# A nanobody against a type III secretion system chaperone

## The starting design

The starting design is a 126-residue nanobody set against a type III secretion system chaperone from Pseudomonadota. All structures and binding changes here come from computation, with nothing measured in the lab.

Target: MDVHTLVSQLGDRTGTPLVLDEDGTLTLMFENDVEVTMEYDDELNVLQLYAVIGEDPLDDDIRLTLYGTLLEANMVAGGISGGTLALDDESGELLLTREIDLGVADLDHLANATEAMAETAAQWRDILETPLQDEGEDEYSEADAPA

Starting nanobody: QVQLQESGGGLVQAGGSLRLSCAASGGTDIIGPMAWFRQAPGKAREFAAGINRSGTRIDYEDSVKGRFTISRDNAKNTMYLQMNSLKPEDTAVYYCAANNFLDIGDLSDEERYDYWGKGTQVTVSS

Modelled complex:
Amino acid sequence: MDVHTLVSQLGDRTGTPLVLDEDGTLTLMFENDVEVTMEYDDELNVLQLYAVIGEDPLDDDIRLTLYGTLLEANMVAGGISGGTLALDDESGELLLTREIDLGVADLDHLANATEAMAETAAQWRDILETPLQDEGEDEYSEADAPA
Amino acid sequence: QVQLQESGGGLVQAGGSLRLSCAASGGTDIIGPMAWFRQAPGKAREFAAGINRSGTRIDYEDSVKGRFTISRDNAKNTMYLQMNSLKPEDTAVYYCAANNFLDIGDLSDEERYDYWGKGTQVTVSS
């Protein structure tokens, strides 16, 4: 499907005009200040989707714990529902990422994918806003563990 | 301008089952969160069950958990509520609520839903 038509249809259905910029990029704003950014790769005919969920910490002990948590989450969730957790080394940002194959995607697929990413990103932003450093290192694990 | 139409309400004996439907039509919005709220006689309207568009989030009010199942068919813009093991306490008008897919977060927050149906009566006799 033509990507410009697809994003225009999404914009029409949200009441917010959506147009890829000169770099093939746009950002869709959800409630709670969650953003999903789309980047068109015309060579692969895909939309790369990502949402920022936080920043890479400077403290090595916090980073070690965080990376373990993110890697474990990727294995359990499989990245299917809301994407894959990643680090952008250049920006120092923690990301949720997903790829949409434009050869098979339609408006419903794009809408479902972006909503799922926004929901999952919001959950991770909440998790990451309670760092172990502020409340003691065990509180983070105990708060998230099932009874 | 999205319009919501509930159906499937009625009279049933305790222990019985009903299936409610809510069809969305008339607008161009992509529907995101959908929910069932219910209002018993003399009580405030309360959340019963909710589901987001992608199906990654489903919530139930505690008293209906295990008895009610919410689902949706996005191709038909229709949400369903399967109600099993009905009790007299489930007697209420059931309202369908919805909002645009950009509205994410707490499914039980009544104030975030912009679109509402007129409701369907469910009556459970003892």

Numbering is sequential along each chain. Target residues are always labelled as such, and all others belong to the binder.

In CDR1, I30 rests on target R13, L107 and A111. CDR2 follows an acidic helix: R53 forms a salt bridge with target D108, N52 and S54 meet target E115, and R57 pairs with target E119. In CDR3, F101, L102 and I104 gather around target F30, on a largely nonpolar patch where strands meet helices.

Each round makes substitutions in the parent, the best design so far.

## Round 1: R53F

In the prediction, R53F appears highly detrimental to binding. F53 lies against target A111 and N112 and keeps the backbone hydrogen bond to target E115, but a phenyl ring cannot replace arginine's salt bridge to target D108 or its hydrogen bond to target N112. The pose also shifts, and I30 loses target R13. Those polar links probably help anchor the nanobody.

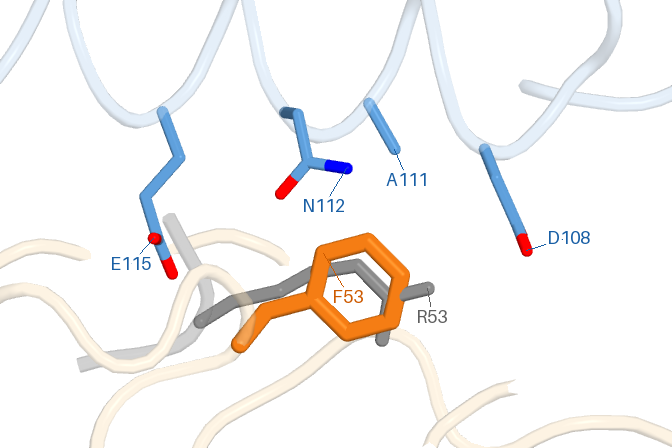
R53F, with the old side chain in gray, the new one in orange, and target D108, A111, N112 and E115 in blue. Here and below, any dashes link polar atoms that lie close in one sampled model; only those that persist from model to model count as bonds in the text.

## Round 2: N52G/S54L

Predicted affinity for N52G/S54L is severely compromised. In the parent, N52 leans on target E115 and S54 hydrogen-bonds to it. Glycine removes one side chain, while leucine replaces a small polar group with nonpolar bulk. The variant cannot be placed reliably on the target, and neither substitution can be blamed alone.

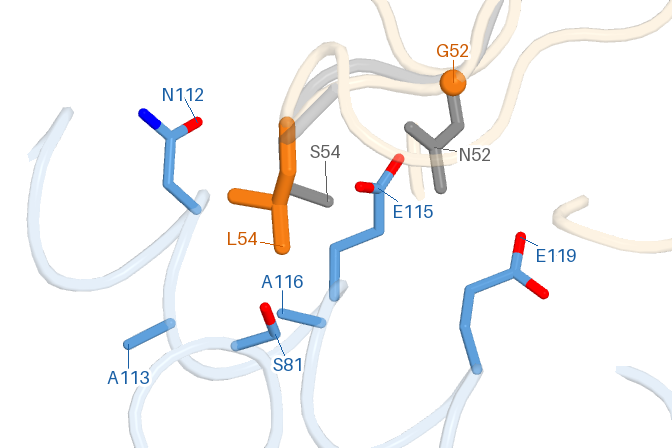
N52G/S54L laid onto the parent's pose, near target N112, E115, A116 and E119.

## Round 3: L102Q/G105Q

The computed verdict on L102Q/G105Q is a major setback. L102 covers target L28 and F30 in the parent, while G105 only grazes target E119. Glutamine could be too polar for the first site or too large for the second, but there is no dependable pose to help decide.

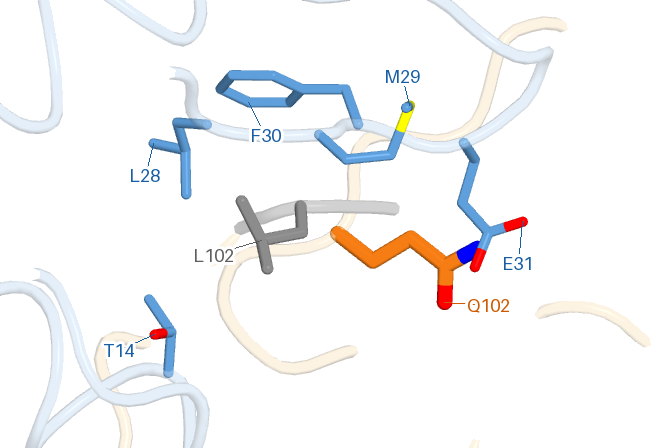
L102Q superimposed on the parent's pose, beside target T14, L28, F30 and E31.

## Round 4: S54G

Should the binder carry S54G, its affinity is expected to fall sharply. The backbone hydrogen bond to target E115 survives, but serine's side-chain bond to that residue disappears, along with its contacts to target N112 and A116. A new hydrogen bond from N52 to target E119 does not compensate. The small hydroxyl seems well suited to this helix.

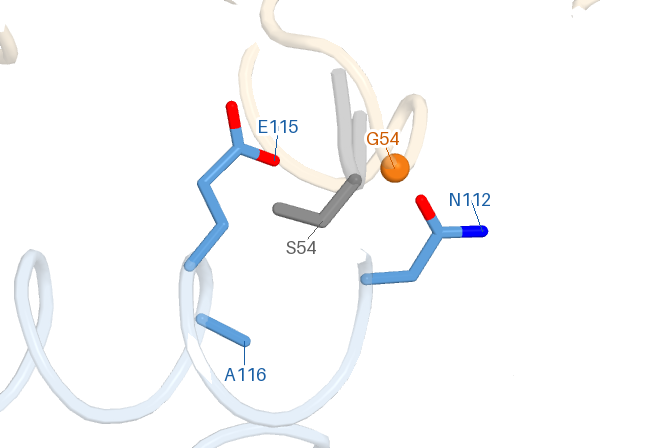
S54G beside target N112, E115 and A116.

## Round 5: R53I/G105S

For this binder, R53I/G105S greatly hinders predicted binding, and the pose becomes uncertain. Isoleucine cannot make arginine's polar links to target D108 and N112, and serine adds a side chain near target E119. The result echoes round 1, though either substitution could be responsible.

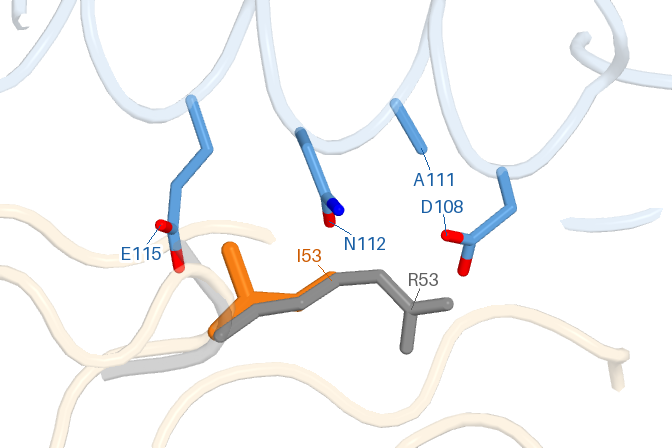
R53I laid onto the parent's pose, with target D108, A111, N112 and E115.

## Round 6: I104S

Compared with the parent, I104S is predicted to reduce affinity greatly. I104 sits among target F30, V34, A118 and E119. The serine variant has no reliable placement, plausibly because a short, polar side chain leaves this mostly hydrophobic site unfilled.

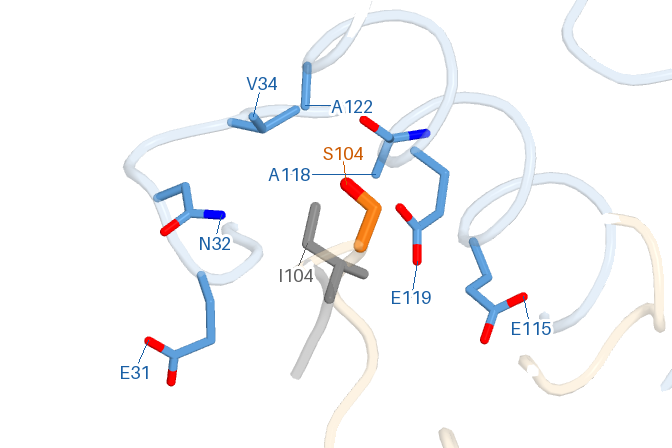
I104S overlaid on the parent's pose, near target V34, A118 and E119.

## Round 7: R53N/I104E

As modelled, R53N/I104E appears very harmful to binding, and no trustworthy pose emerges. Asparagine lacks the reach and charge that pair R53 with target D108. Glutamate would put a negative charge between target F30 and the acidic helix. Both are plausible liabilities, and this round does not separate them.

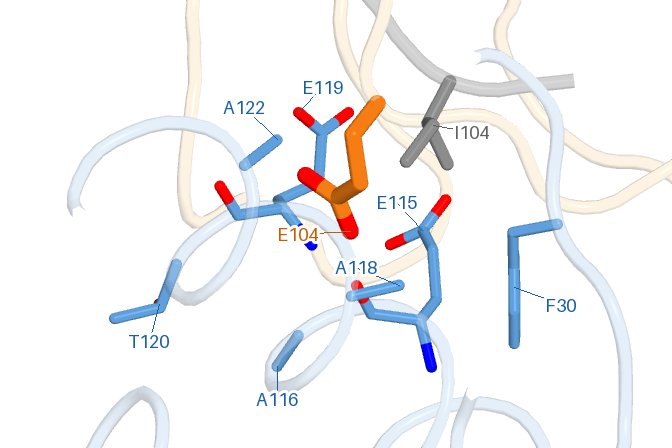
I104E laid onto the parent's pose, among target F30, E115, A118 and E119.

## Round 8: I104V

Predicted affinity for I104V is essentially unaltered. Valine keeps the contacts with target F30, A118 and E119, and trades target V34 for target N32. Set beside I104S, this suggests that nonpolar character matters more than exact length. With no clear gain, the parent keeps I104.

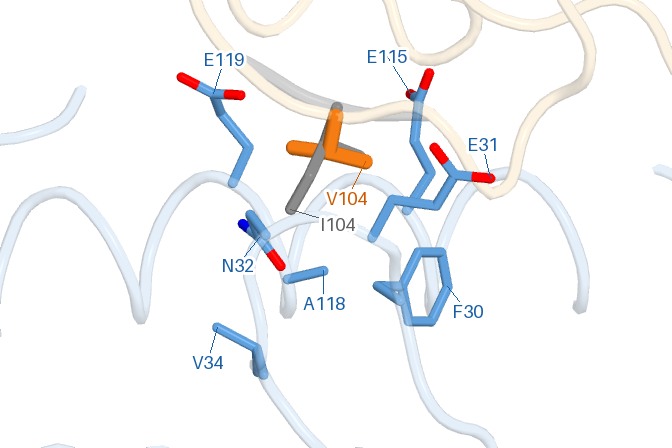
I104V among target F30, N32, V34, A118 and E119.

## Round 9: G105A

The computed verdict on G105A is a large setback. G105 hardly meets target E119, yet an added methyl group leaves the pose unresolved. So light a contact does not explain the loss. The loop may need glycine's backbone freedom, or may lack room for a side chain.

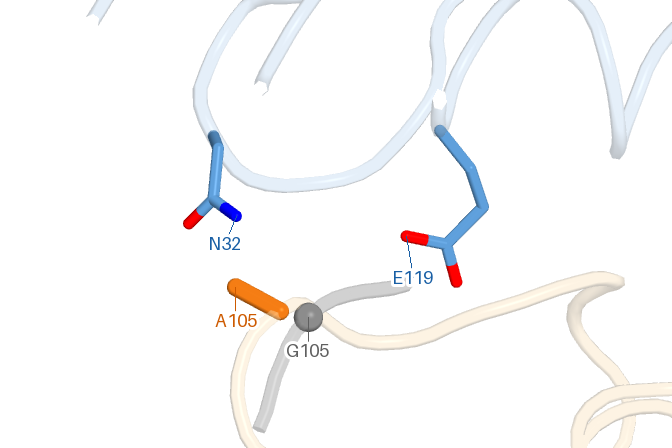
G105A superimposed on the parent's pose, near target N32 and E119.

## Round 10: N52D/T56N

Should the binder carry N52D/T56N, its predicted affinity drops steeply. In the parent, N52 touches target E115 and T56 touches target S81, but the variant has no convincing pose. The acidic helix may repel aspartate, although T56N could also contribute.

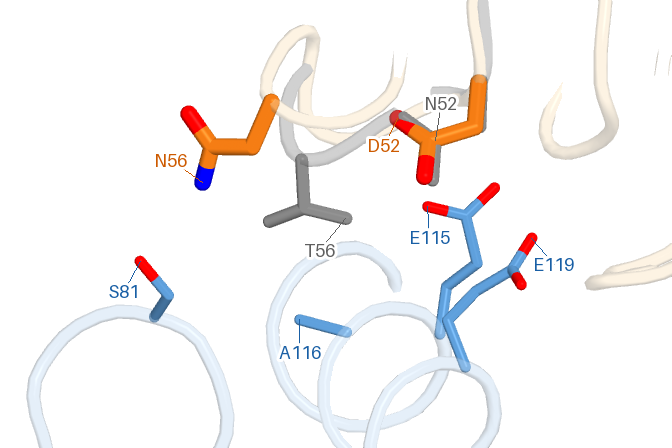
N52D/T56N laid onto the parent's pose, with target S81, E115, A116 and E119.

## Round 11: G105S

For this binder, G105S strongly hinders modelled binding. Serine could in principle hydrogen-bond to nearby target E119, but its placement is as uncertain as alanine's, which points to a need for glycine itself. Since G105S is damaging alone, round 5 says little about R53I.

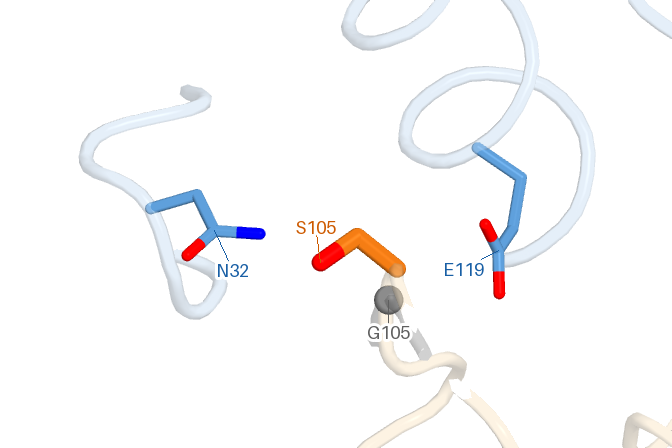
G105S overlaid on the parent's pose, beside target N32 and E119.

## Round 12: D103R

Relative to the parent, D103R is predicted to weaken binding substantially. D103 lies against target E31. Arginine keeps that contact and adds a salt bridge, and binder R112 pairs with the same glutamate. Meanwhile, S54 loses target N112 and I104 loses target V34 while picking up other neighbours. These rearrangements may outweigh the attractive charge pairing.

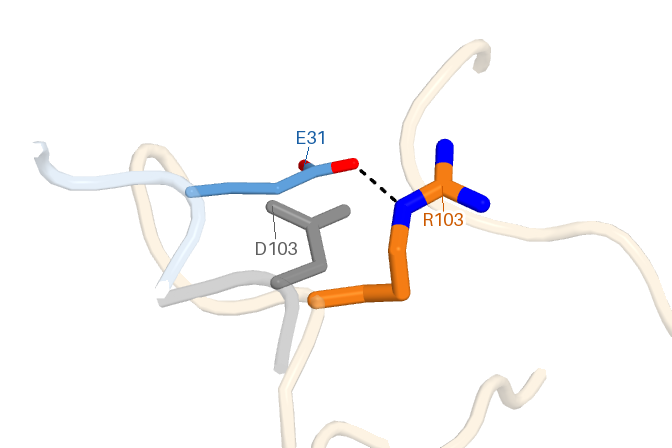
D103R beside target E31.

## Round 13: D29E/L102F

In the prediction, D29E/L102F appears beneficial to binding. Where D29 only brushes target R13, the longer E29 makes a salt bridge, and their backbones hydrogen-bond. F102 retains leucine's contacts with target L28 and F30 and its backbone bond to target E31, while the broader ring also reaches target T14 and T16. Either substitution or both may supply the gain, and the pair is carried forward as the new parent.

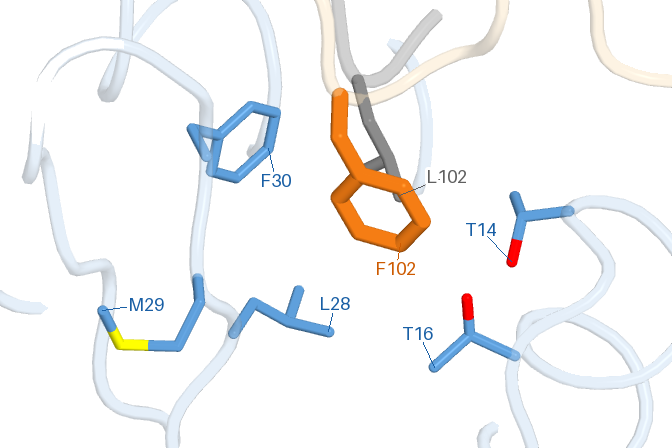
L102F against target T14, T16, L28, M29 and F30.

## Round 14: N99A

Predicted affinity for N99A is improved over the D29E/L102F parent. Neither asparagine nor alanine makes a lasting target contact here, so the effect is presumably indirect, perhaps through the shape of CDR3. N52 gains a hydrogen bond to target E115, T56 reaches target A116, and R57 settles against target E119. In exchange, I30 loses target A111 and I104 loses target E119. N99A joins the parent.

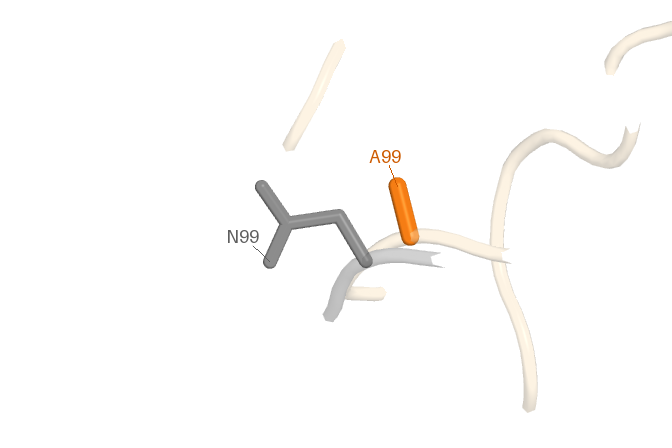
N99A, with no target residue close enough to be drawn.

## Round 15: D103Y

The computed verdict on D103Y is a setback. In this parent, D103 sits close to the like charge of target E31. Tyrosine removes that pairing and rests on the glutamate, which also gains a salt bridge from binder R112. These contacts do not account for the loss, and D103 stays.

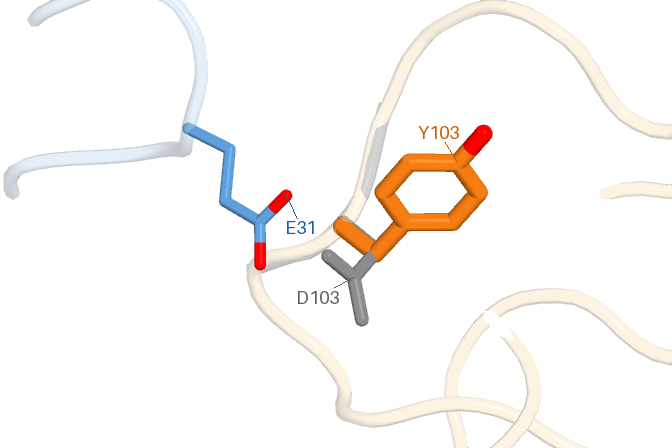
D103Y next to target E31.

## Round 16: N52S

Should the binder carry N52S, its affinity is expected to hold roughly steady. Serine gives up asparagine's hydrogen bond to target E115 and touches target E119 instead, as do T56 and I104. R53 also loses its backbone bond to target E115. Gains and losses seem to balance, and the parent keeps N52.

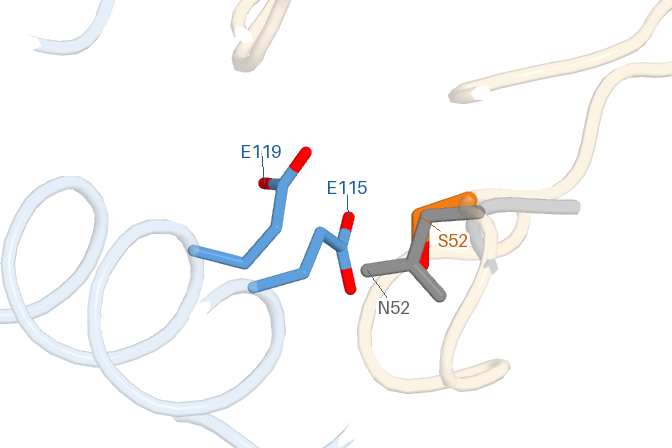
N52S with target E115 and E119.

## Round 17: R53F/I104V

Compared with the parent, R53F/I104V is predicted to reduce affinity greatly. F53 again forfeits the polar links to target D108 and N112. V104 still covers target F30, V34 and A118, and adds a backbone hydrogen bond to target N32. Rounds 1 and 8, though run on the starting design, point to R53F as the likely cause.

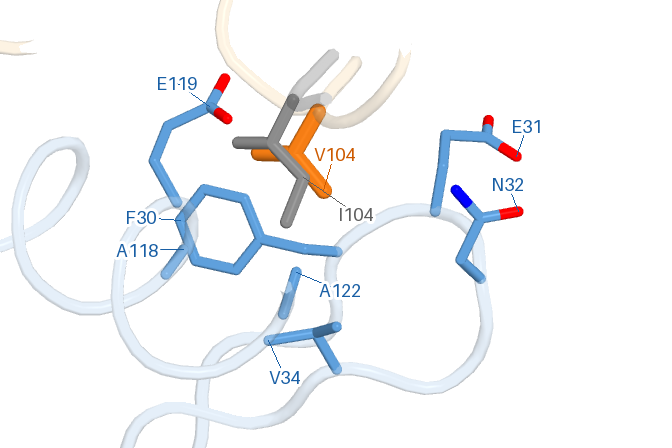
I104V among target F30, N32, V34, A118 and E119.

## The final design

The best design carries D29E/N99A/L102F. It is predicted to bind far better than the start, with a confidently modelled interface.

Final sequence: QVQLQESGGGLVQAGGSLRLSCAASGGTEIIGPMAWFRQAPGKAREFAAGINRSGTRIDYEDSVKGRFTISRDNAKNTMYLQMNSLKPEDTAVYYCAAANFFDIGDLSDEERYDYWGKGTQVTVSS

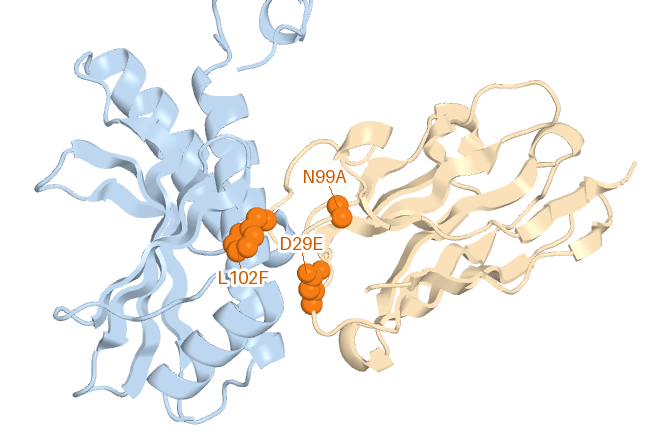
The final complex, with the target in pale blue, the binder in pale orange, and the D29E/N99A/L102F side chains as orange spheres.

## What this target wants from a binder

Along the acidic helix, the predictions favor positive charges and hydrogen-bonding side chains: R53 for target D108 and N112, and a small S54 for target E115. Position 52 accepts asparagine or serine. R57 pairs with target E119, though it is never varied.

Around target F30, they favor hydrophobic side chains: the unvaried F101, phenylalanine at 102, and isoleucine or valine at 104. F102 is supported only together with E29, whose salt bridge is not among the final contacts; there, T28 and I30 hold target R13 through backbone hydrogen bonds. Elsewhere in CDR3, alanine is preferred at 99 and glycine at 105, whose backbone ends up bonded to target E119.

The predictions disfavor trading R53 for a nonpolar ring, removing the S54 hydroxyl, making 104 polar, or adding even a small side chain at 105. They also prefer D103 to arginine or tyrosine despite the neighbouring target E31, so an apparent charge clash is not always worth repairing.